The target is proteasome assembly chaperone 3 from Nitrososphaerota, or possibly one domain of it: MSSSDHRTIAVETENRKFDVKILKYENAFFISISEGPSRLGGMIISIGSGPSPSSSEIIPTRQDSLFLKLISQKMASEIRGLCIVSLSVQHELGAGPSKVLIEKITEAIRS

The starting binder is an antibody Fv: VH: QVQLVQSGAEVKKPGASVKVSCKASGYTFTRYDMHWVRQAPGQGLEWMGEINTYYGTTNYNEKFKSRVTMTRDTSTSTVYMELSSLRSEDTAVYYCARGKNFGALALWGQGTTVTVSS VL: DIQMTQSPSSLSASVGDRVTITCRASQGDYVFSAWYQQKPGKAPKLLIYSGSILQTGVPSRFSGSGSGTDFTFTISSLQPEDIATYYCQQSYSLPYTFGQGTKLEIK

This is the structural model for those sequences.
Amino acid sequence: MSSSDHRTIAVETENRKFDVKILKYENAFFISISEGPSRLGGMIISIGSGPSPSSSEIIPTRQDSLFLKLISQKMASEIRGLCIVSLSVQHELGAGPSKVLIEKITEAIRS
Amino acid sequence: QVQLVQSGAEVKKPGASVKVSCKASGYTFTRYDMHWVRQAPGQGLEWMGEINTYYGTTNYNEKFKSRVTMTRDTSTSTVYMELSSLRSEDTAVYYCARGKNFGALALWGQGTTVTVSS
Amino acid sequence: DIQMTQSPSSLSASVGDRVTITCRASQGDYVFSAWYQQKPGKAPKLLIYSGSILQTGVPSRFSGSGSGTDFTFTISSLQPEDIATYYCQQSYSLPYTFGQGTKLEIK
Repeated sequence: MSSSDHRTIAVETENRKFDVKILKYENAFFISISEGPSRLGGMIISIGSGPSPSSSEIIPTRQDSLFLKLISQKMASEIRGLCIVSLSVQHELGAGPSKVLIEKITEAIRS
Repeated sequence: QVQLVQSGAEVKKPGASVKVSCKASGYTFTRYDMHWVRQAPGQGLEWMGEINTYYGTTNYNEKFKSRVTMTRDTSTSTVYMELSSLRSEDTAVYYCARGKNFGALALWGQGTTVTVSS
Repeated sequence: DIQMTQSPSSLSASVGDRVTITCRASQGDYVFSAWYQQKPGKAPKLLIYSGSILQTGVPSRFSGSGSGTDFTFTISSLQPEDIATYYCQQSYSLPYTFGQGTKLEIK
């Protein structure tokens, strides 16, 4: 049994470990993903209004920016509100970890 | 300015090994995976494997797993691919390529021609 | 391994034509796909990644789209410099695999 207001999940793939913290608000999610130290990193906010979500970078990053955009828009559309995602990793995610993180976060939010 | 420069062409006999280098410049080497892709004459592209440049961990295509070794040297920003027990079928151009979002390969080296002839 | 069925294997078209190349993956999702152009003697060049995102510096006549395991690549108005072989790629599962290529010729 877990609180509906926050959730911590661990994601392990390709011998990498990610800690995911999800804060749920009535109109928003705040999601932080960290590898190693618990830190905030590259950060984007998305707004899910109708079929056309929009995004703004809070803390720009050159790597994984598409991952941040896709997951934040997906979750903002799901709650029809706001989603902020922060990513702090030692190395770019790559295809495998990106796929697993999207799947696990989506499962966590829908459950 | 951002580039991958590979070692020169190699001619080898069957049974030998080849080690191709790929030197990165113009970006933070340890932030991105490096991949190796080969292309036999007149043929398509074949992914051989990848190396995580920060951790040094690898994923190999099972086709090559028993014969391929990928390593990196963070002090020189260089990745190496070694293929052992060469056969004539290993004659190809070998490319290194830097990973990009969702597994695309945006930055490619110039290619290294490896010819295996008896 | 994910099988990639790219079609057509060769194509001849006139300057200004709309050209469409398709790939079908045995499994996966088009978000984990990319398209490459290769000219003789050169390394492949990334054109489209994540199914529909145009790589920086690539002309806007190139586009990608898809649904599930069906990937589509389009040149809206063919130019003479577009003579090349085109490859699709999937990155949904290791090993990454490429389509067999489409040779595109003008006229």

Binder residues carry H: or L: for the heavy or light chain, target residues have no prefix, and numbering runs sequentially along each chain. All structures and effects come from computing and comparing interfaces, and none is measured.

The site combines a helical surface with neighbouring loops and strands. On the helices, H:F102 lies against L66, F67, L70, S98 and I102, while L:F32 and L:Y92 meet K99. The first two heavy-chain CDR loops engage the loop residues Q63, Q90, H91 and E92 and reach R16 and E35 on the strands. Each candidate is made from, and compared with, the best design so far, called the parent sequence.

The first candidate pairs H:F102G with H:Y54H, and in the prediction it probably binds the target far less tightly. Glycine removes the CDR-H3 ring that rests on the helices, while histidine replaces a CDR-H2 tyrosine that hydrogen-bonds to Q90 and lies against Q90 and H91. The candidate cannot be placed reliably on the target, and either swap could be responsible.

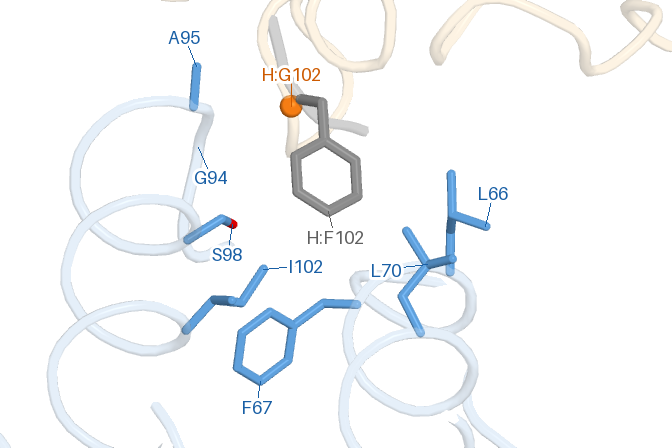
H:F102G is laid onto the parent pose near L66, F67, L70 and I102, with the old side chain gray, the new one orange and target residues blue. Here and below, any dashes link polar atoms that lie close in one sampled model; the description keeps to bonds found in a majority of the models.

Incorporating H:F102M and L:S91I is expected to reduce affinity greatly. Methionine keeps H:102 hydrophobic but trades a flat, rigid ring for a flexible chain. Isoleucine adds branched bulk in CDR-L3, where serine only grazes A95. Either might disturb the fit to the helices, but no dependable structure emerges to distinguish them.

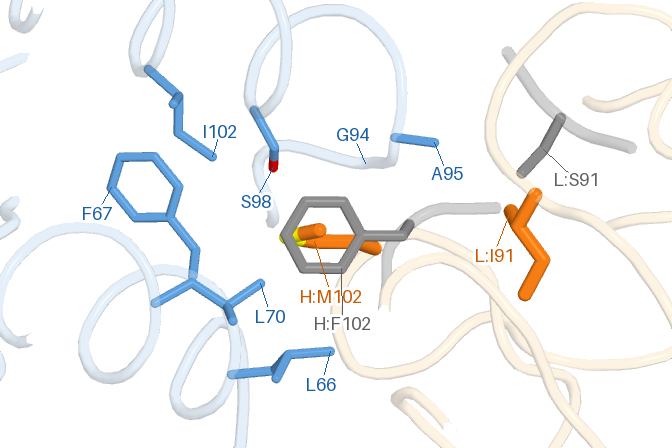
H:F102M and L:S91I are shown with L66, F67, L70, A95 and I102.

The predicted consequence of H:T53Y with H:F102L is much weaker binding. Leucine suits nonpolar neighbours in principle, though it lacks the reach and flat face of phenylalanine. In CDR-H2, a large ring replaces a threonine that just brushes H91. The new contacts are uncertain, and the two effects cannot be separated.

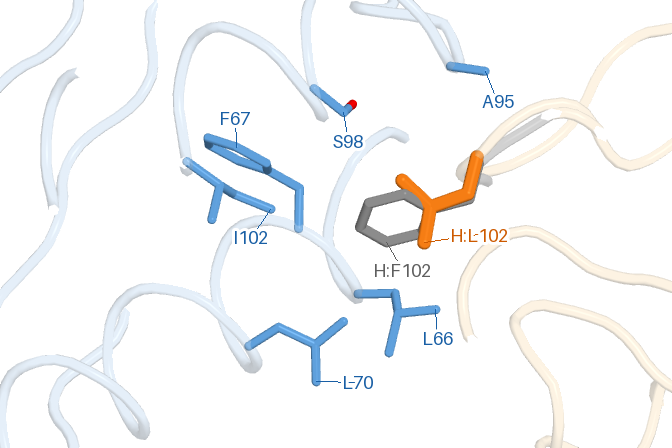
H:F102L is laid onto the parent pose among L66, F67, L70, S98 and I102.

Together, H:K100F and H:A106G probably leave the modelled Fv binding far less tightly. Both lie in CDR-H3, where the lysine has only marginal contact with E92 and the alanine has no lasting contact at all. These sparse contacts do not explain the loss, and the candidate has no trustworthy pose.

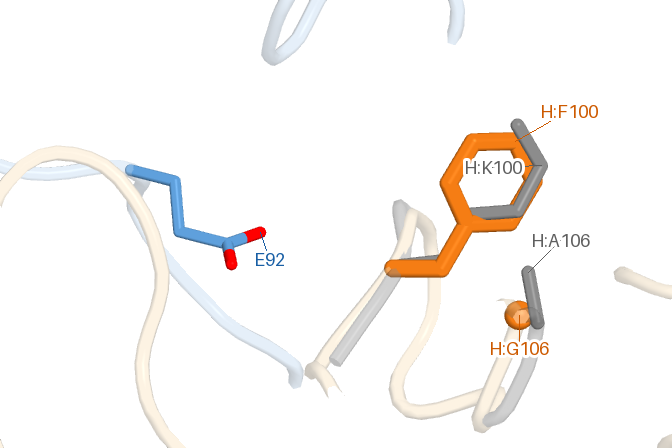
H:K100F and H:A106G are overlaid on the parent pose, with E92 drawn.

Introducing L:F32W and L:Y92G is predicted to cut affinity sharply. In the parent sequence, L:F32 of CDR-L1 rests on A95 and K99, and L:Y92 of CDR-L3 meets K99 through packing and a backbone hydrogen bond. Aromatic rings make good partners for the long stem of a lysine. Enlarging one ring and deleting the other may spoil this arrangement, although the resulting geometry is unresolved.

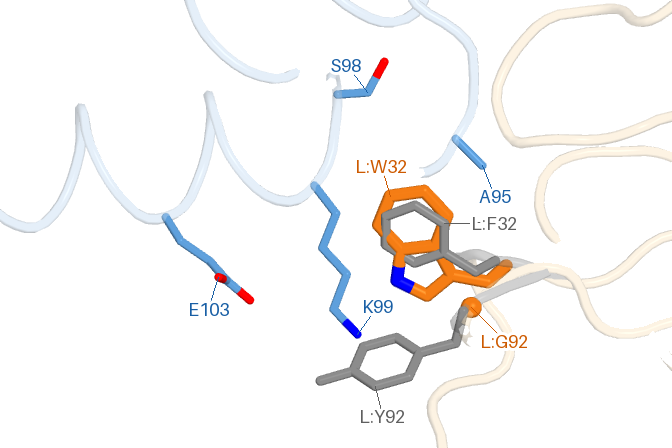
L:F32W and L:Y92G appear beside A95, S98, K99 and E103.

For H:T30N with H:G103L, the computed consequence is greatly weakened binding. H:T30 in CDR-H1 skims Q90 and H91, and H:G103 in CDR-H3 skims A95. A glycine so near a helix may leave no room for leucine, but that remains an inference, with a second swap present and no reliable pose.

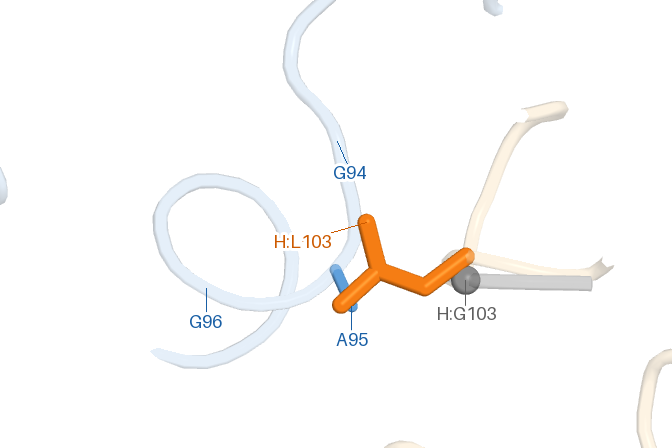
H:G103L is laid onto the parent pose next to G94, A95 and G96.

With H:Y32S and L:Y92D, the Fv is predicted to hold the target far less tightly. One swap removes a CDR-H1 ring lying against Q63 and E92, and the other removes a ring from K99. Aspartate could in principle pair with that lysine, but any such attraction fails to rescue this candidate, which finds no convincing placement.

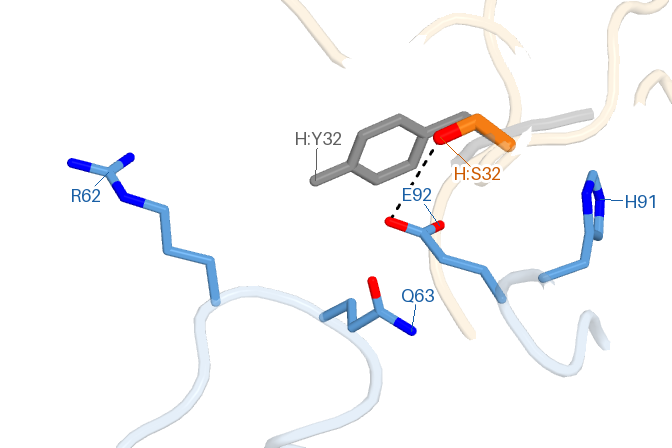
H:Y32S is shown with R62, Q63, H91 and E92.

Incorporating H:F102Y alone is expected to lower affinity steeply. The only addition is a hydroxyl on the ring that contacts L66, F67, L70, S98 and I102, yet the complex no longer models reliably. This largely nonpolar patch plausibly lacks either the space or a hydrogen-bond partner for the hydroxyl. A close fit to phenylalanine would also agree with the glycine, methionine and leucine candidates.

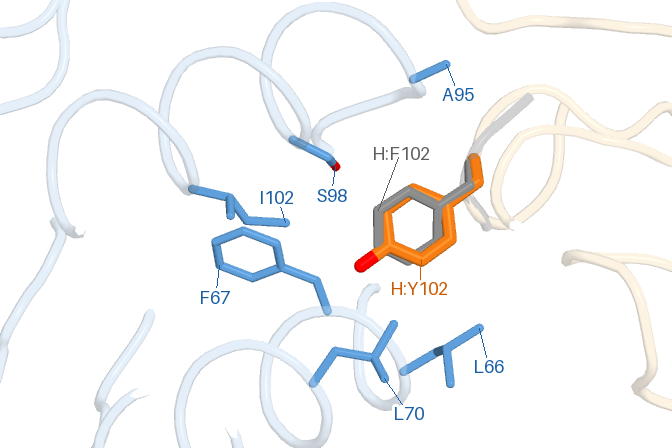
H:F102Y is shown among L66, F67, L70, S98 and I102.

The modelled consequence of H:K100F by itself is much weaker binding. This swap therefore does harm without H:A106G, and again leaves the pose uncertain. The lysine scarcely reaches E92, so direct contact explains little. Its charge may complement the glutamate from a distance, or a phenyl ring may distort CDR-H3.

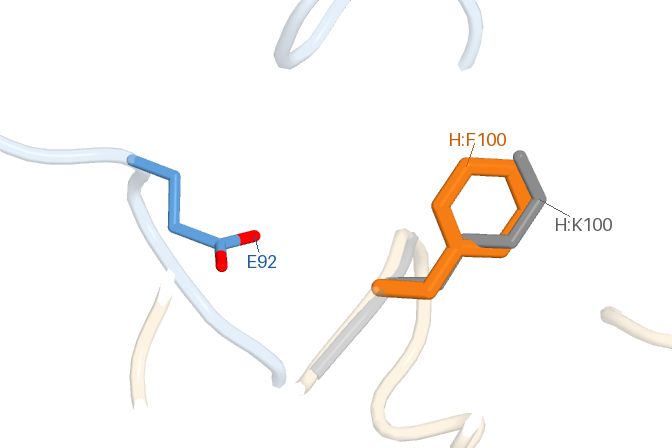
H:K100F is overlaid on the parent pose near E92.

Combining H:D33S and H:Y55D probably leaves the modelled Fv binding far more tightly. In CDR-H1, H:D33 makes backbone hydrogen bonds with H91 and E92 and a further hydrogen bond to H91, but puts its negative charge close to E92. Serine keeps those bonds and removes the charge, giving up some packing against H91. In CDR-H2, H:Y55 lies against R16 and hydrogen-bonds to E35, whereas aspartate makes no stable contact. Relief of repulsion is the likelier source of the gain, though this pair alone cannot establish that. Both swaps pass into the parent sequence.

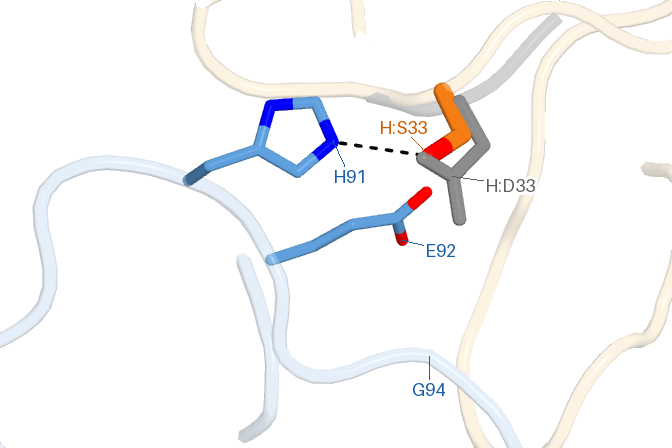
H:D33S is shown with H91, E92 and G94.

Adding L:Y92R to this new parent sequence is predicted to reduce affinity greatly. The tyrosine's packing and backbone hydrogen bond with K99 disappear, and a positive charge now sits close to that lysine. H:S33 gains a hydrogen bond to E92, apparently too little to offset the lost contacts and likely repulsion.

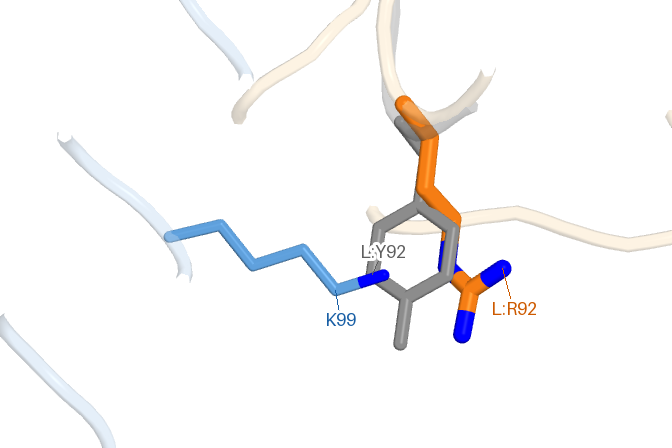
L:Y92R is shown beside K99.

The expected consequence of H:N101G is roughly preserved binding. In the parent sequence this CDR-H3 asparagine leans on L66 and hydrogen-bonds to its backbone. Glycine loses both contacts and merely grazes E92, while H:N59 gains a hydrogen bond to E14. The asparagine may contribute little, or the new bond may compensate. The swap is not carried forward.

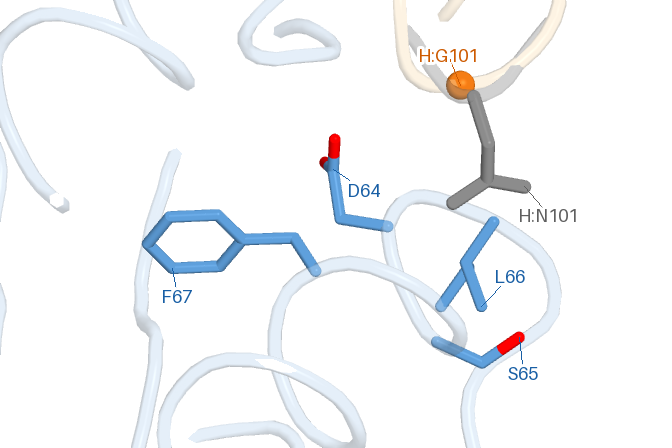
H:N101G appears with D64, S65, L66 and F67.

In the prediction, H:G99Y probably leaves the target bound far less tightly. This CDR-H3 glycine makes only glancing contact with E92, and the tyrosine version yields no dependable pose. A large ring may crowd the interface, or the loop may need a backbone shape that glycine adopts most easily.

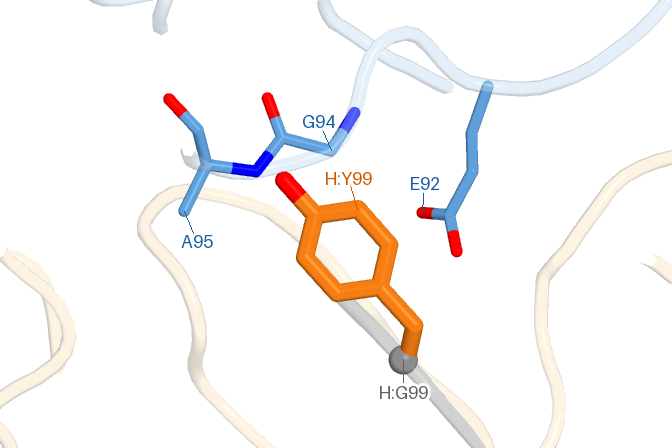
H:G99Y is laid onto the parent pose near E92, G94 and A95.

Incorporating L:Y92K is computed to lower affinity sharply. As with arginine, a positive side chain replaces the ring next to K99. This time the new contacts cannot be established, but lost packing, perhaps compounded by repulsion, would account for both results.

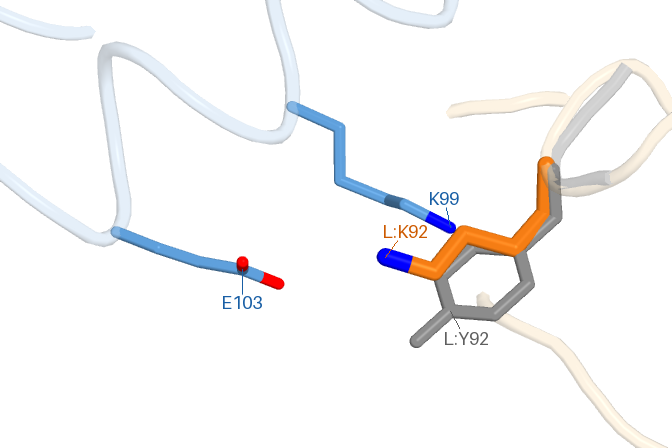
L:Y92K is overlaid on the parent pose beside K99 and E103.

The predicted consequence of H:G103D is greatly weakened binding. Aspartate brings bulk and charge to a spot where glycine just meets A95, and no reliable complex results. Repulsion from E92 could contribute, but a need for glycine's small size or flexibility would also cover the earlier leucine candidate.

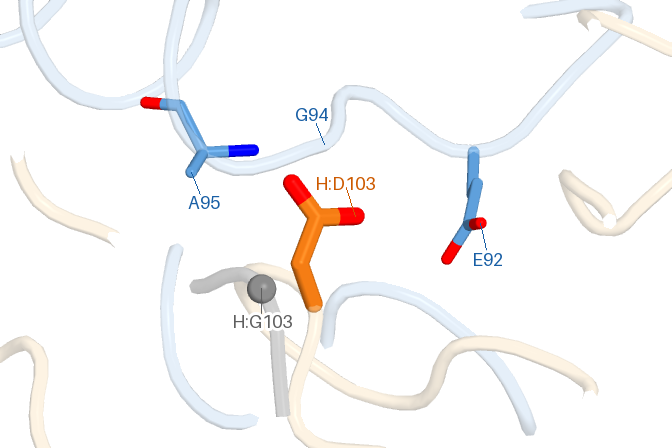
H:G103D is laid onto the parent pose with E92, G94 and A95.

The swap H:D55Y probably leaves the modelled Fv binding more tightly. Where aspartate has no lasting partner, the restored tyrosine lies against R16, E35 and Q90 and hydrogen-bonds to E35. Elsewhere, H:R31 gains a hydrogen bond to Q63, H:Y54 gains one to Q90, and H:S33 exchanges one with H91 for one with E92. A neutral ring with a donor hydroxyl seems to suit this mixed-charge surface better than a short acid. The swap is kept in the parent sequence.

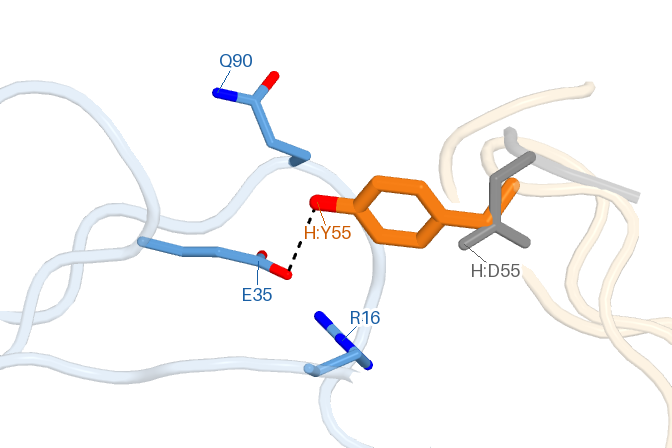
H:D55Y is shown with R16, E35 and Q90.

Introducing L:Y92T is expected to reduce affinity greatly. Threonine hardly reaches K99, losing the tyrosine's packing and backbone hydrogen bond, and H:Y32 also loses its packing against E92. Because threonine is neutral, repulsion cannot explain every loss at L:92. The feature shared by all replacements tried here is the missing aromatic ring.

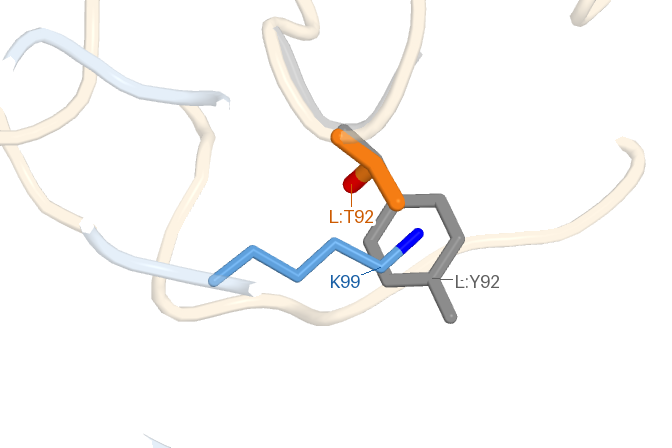
L:Y92T is shown next to K99.

The best design overall is the parent sequence that results from H:D55Y: VH: QVQLVQSGAEVKKPGASVKVSCKASGYTFTRYSMHWVRQAPGQGLEWMGEINTYYGTTNYNEKFKSRVTMTRDTSTSTVYMELSSLRSEDTAVYYCARGKNFGALALWGQGTTVTVSS VL: DIQMTQSPSSLSASVGDRVTITCRASQGDYVFSAWYQQKPGKAPKLLIYSGSILQTGVPSRFSGSGSGTDFTFTISSLQPEDIATYYCQQSYSLPYTFGQGTKLEIK

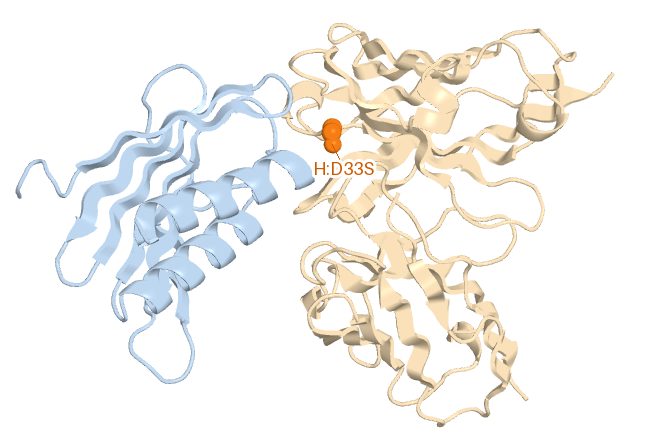
The whole final complex is shown with the target pale blue, the binder pale orange and the side chain changed by H:D33S as orange spheres.

This design has a confidently modelled interface and is predicted to bind far more tightly than the start. With H:55 back to tyrosine, H:D33S is the only difference between them, so the gain belongs to that swap.

Against this target, the predictions favor a small, neutral hydrogen-bonding residue at H:33, where serine engages H91 and E92 without setting an acid beside the glutamate. They favor phenylalanine at H:102 for the nonpolar helical patch, tyrosine at L:92 alongside K99, and tyrosine at H:55 across R16 and E35. The rings of H:Y32, H:Y54 and L:F32 also line the interface, although their swaps come only in pairs and their individual worth is unknown.

Within CDR-H3, the predictions favor keeping glycine at H:99 and H:103 and lysine at H:100 despite their slight contacts, while H:101 tolerates the loss of its side chain. They argue against like charges beside E92 or K99, bulk in place of those glycines, and even one added hydroxyl on the ring at H:102.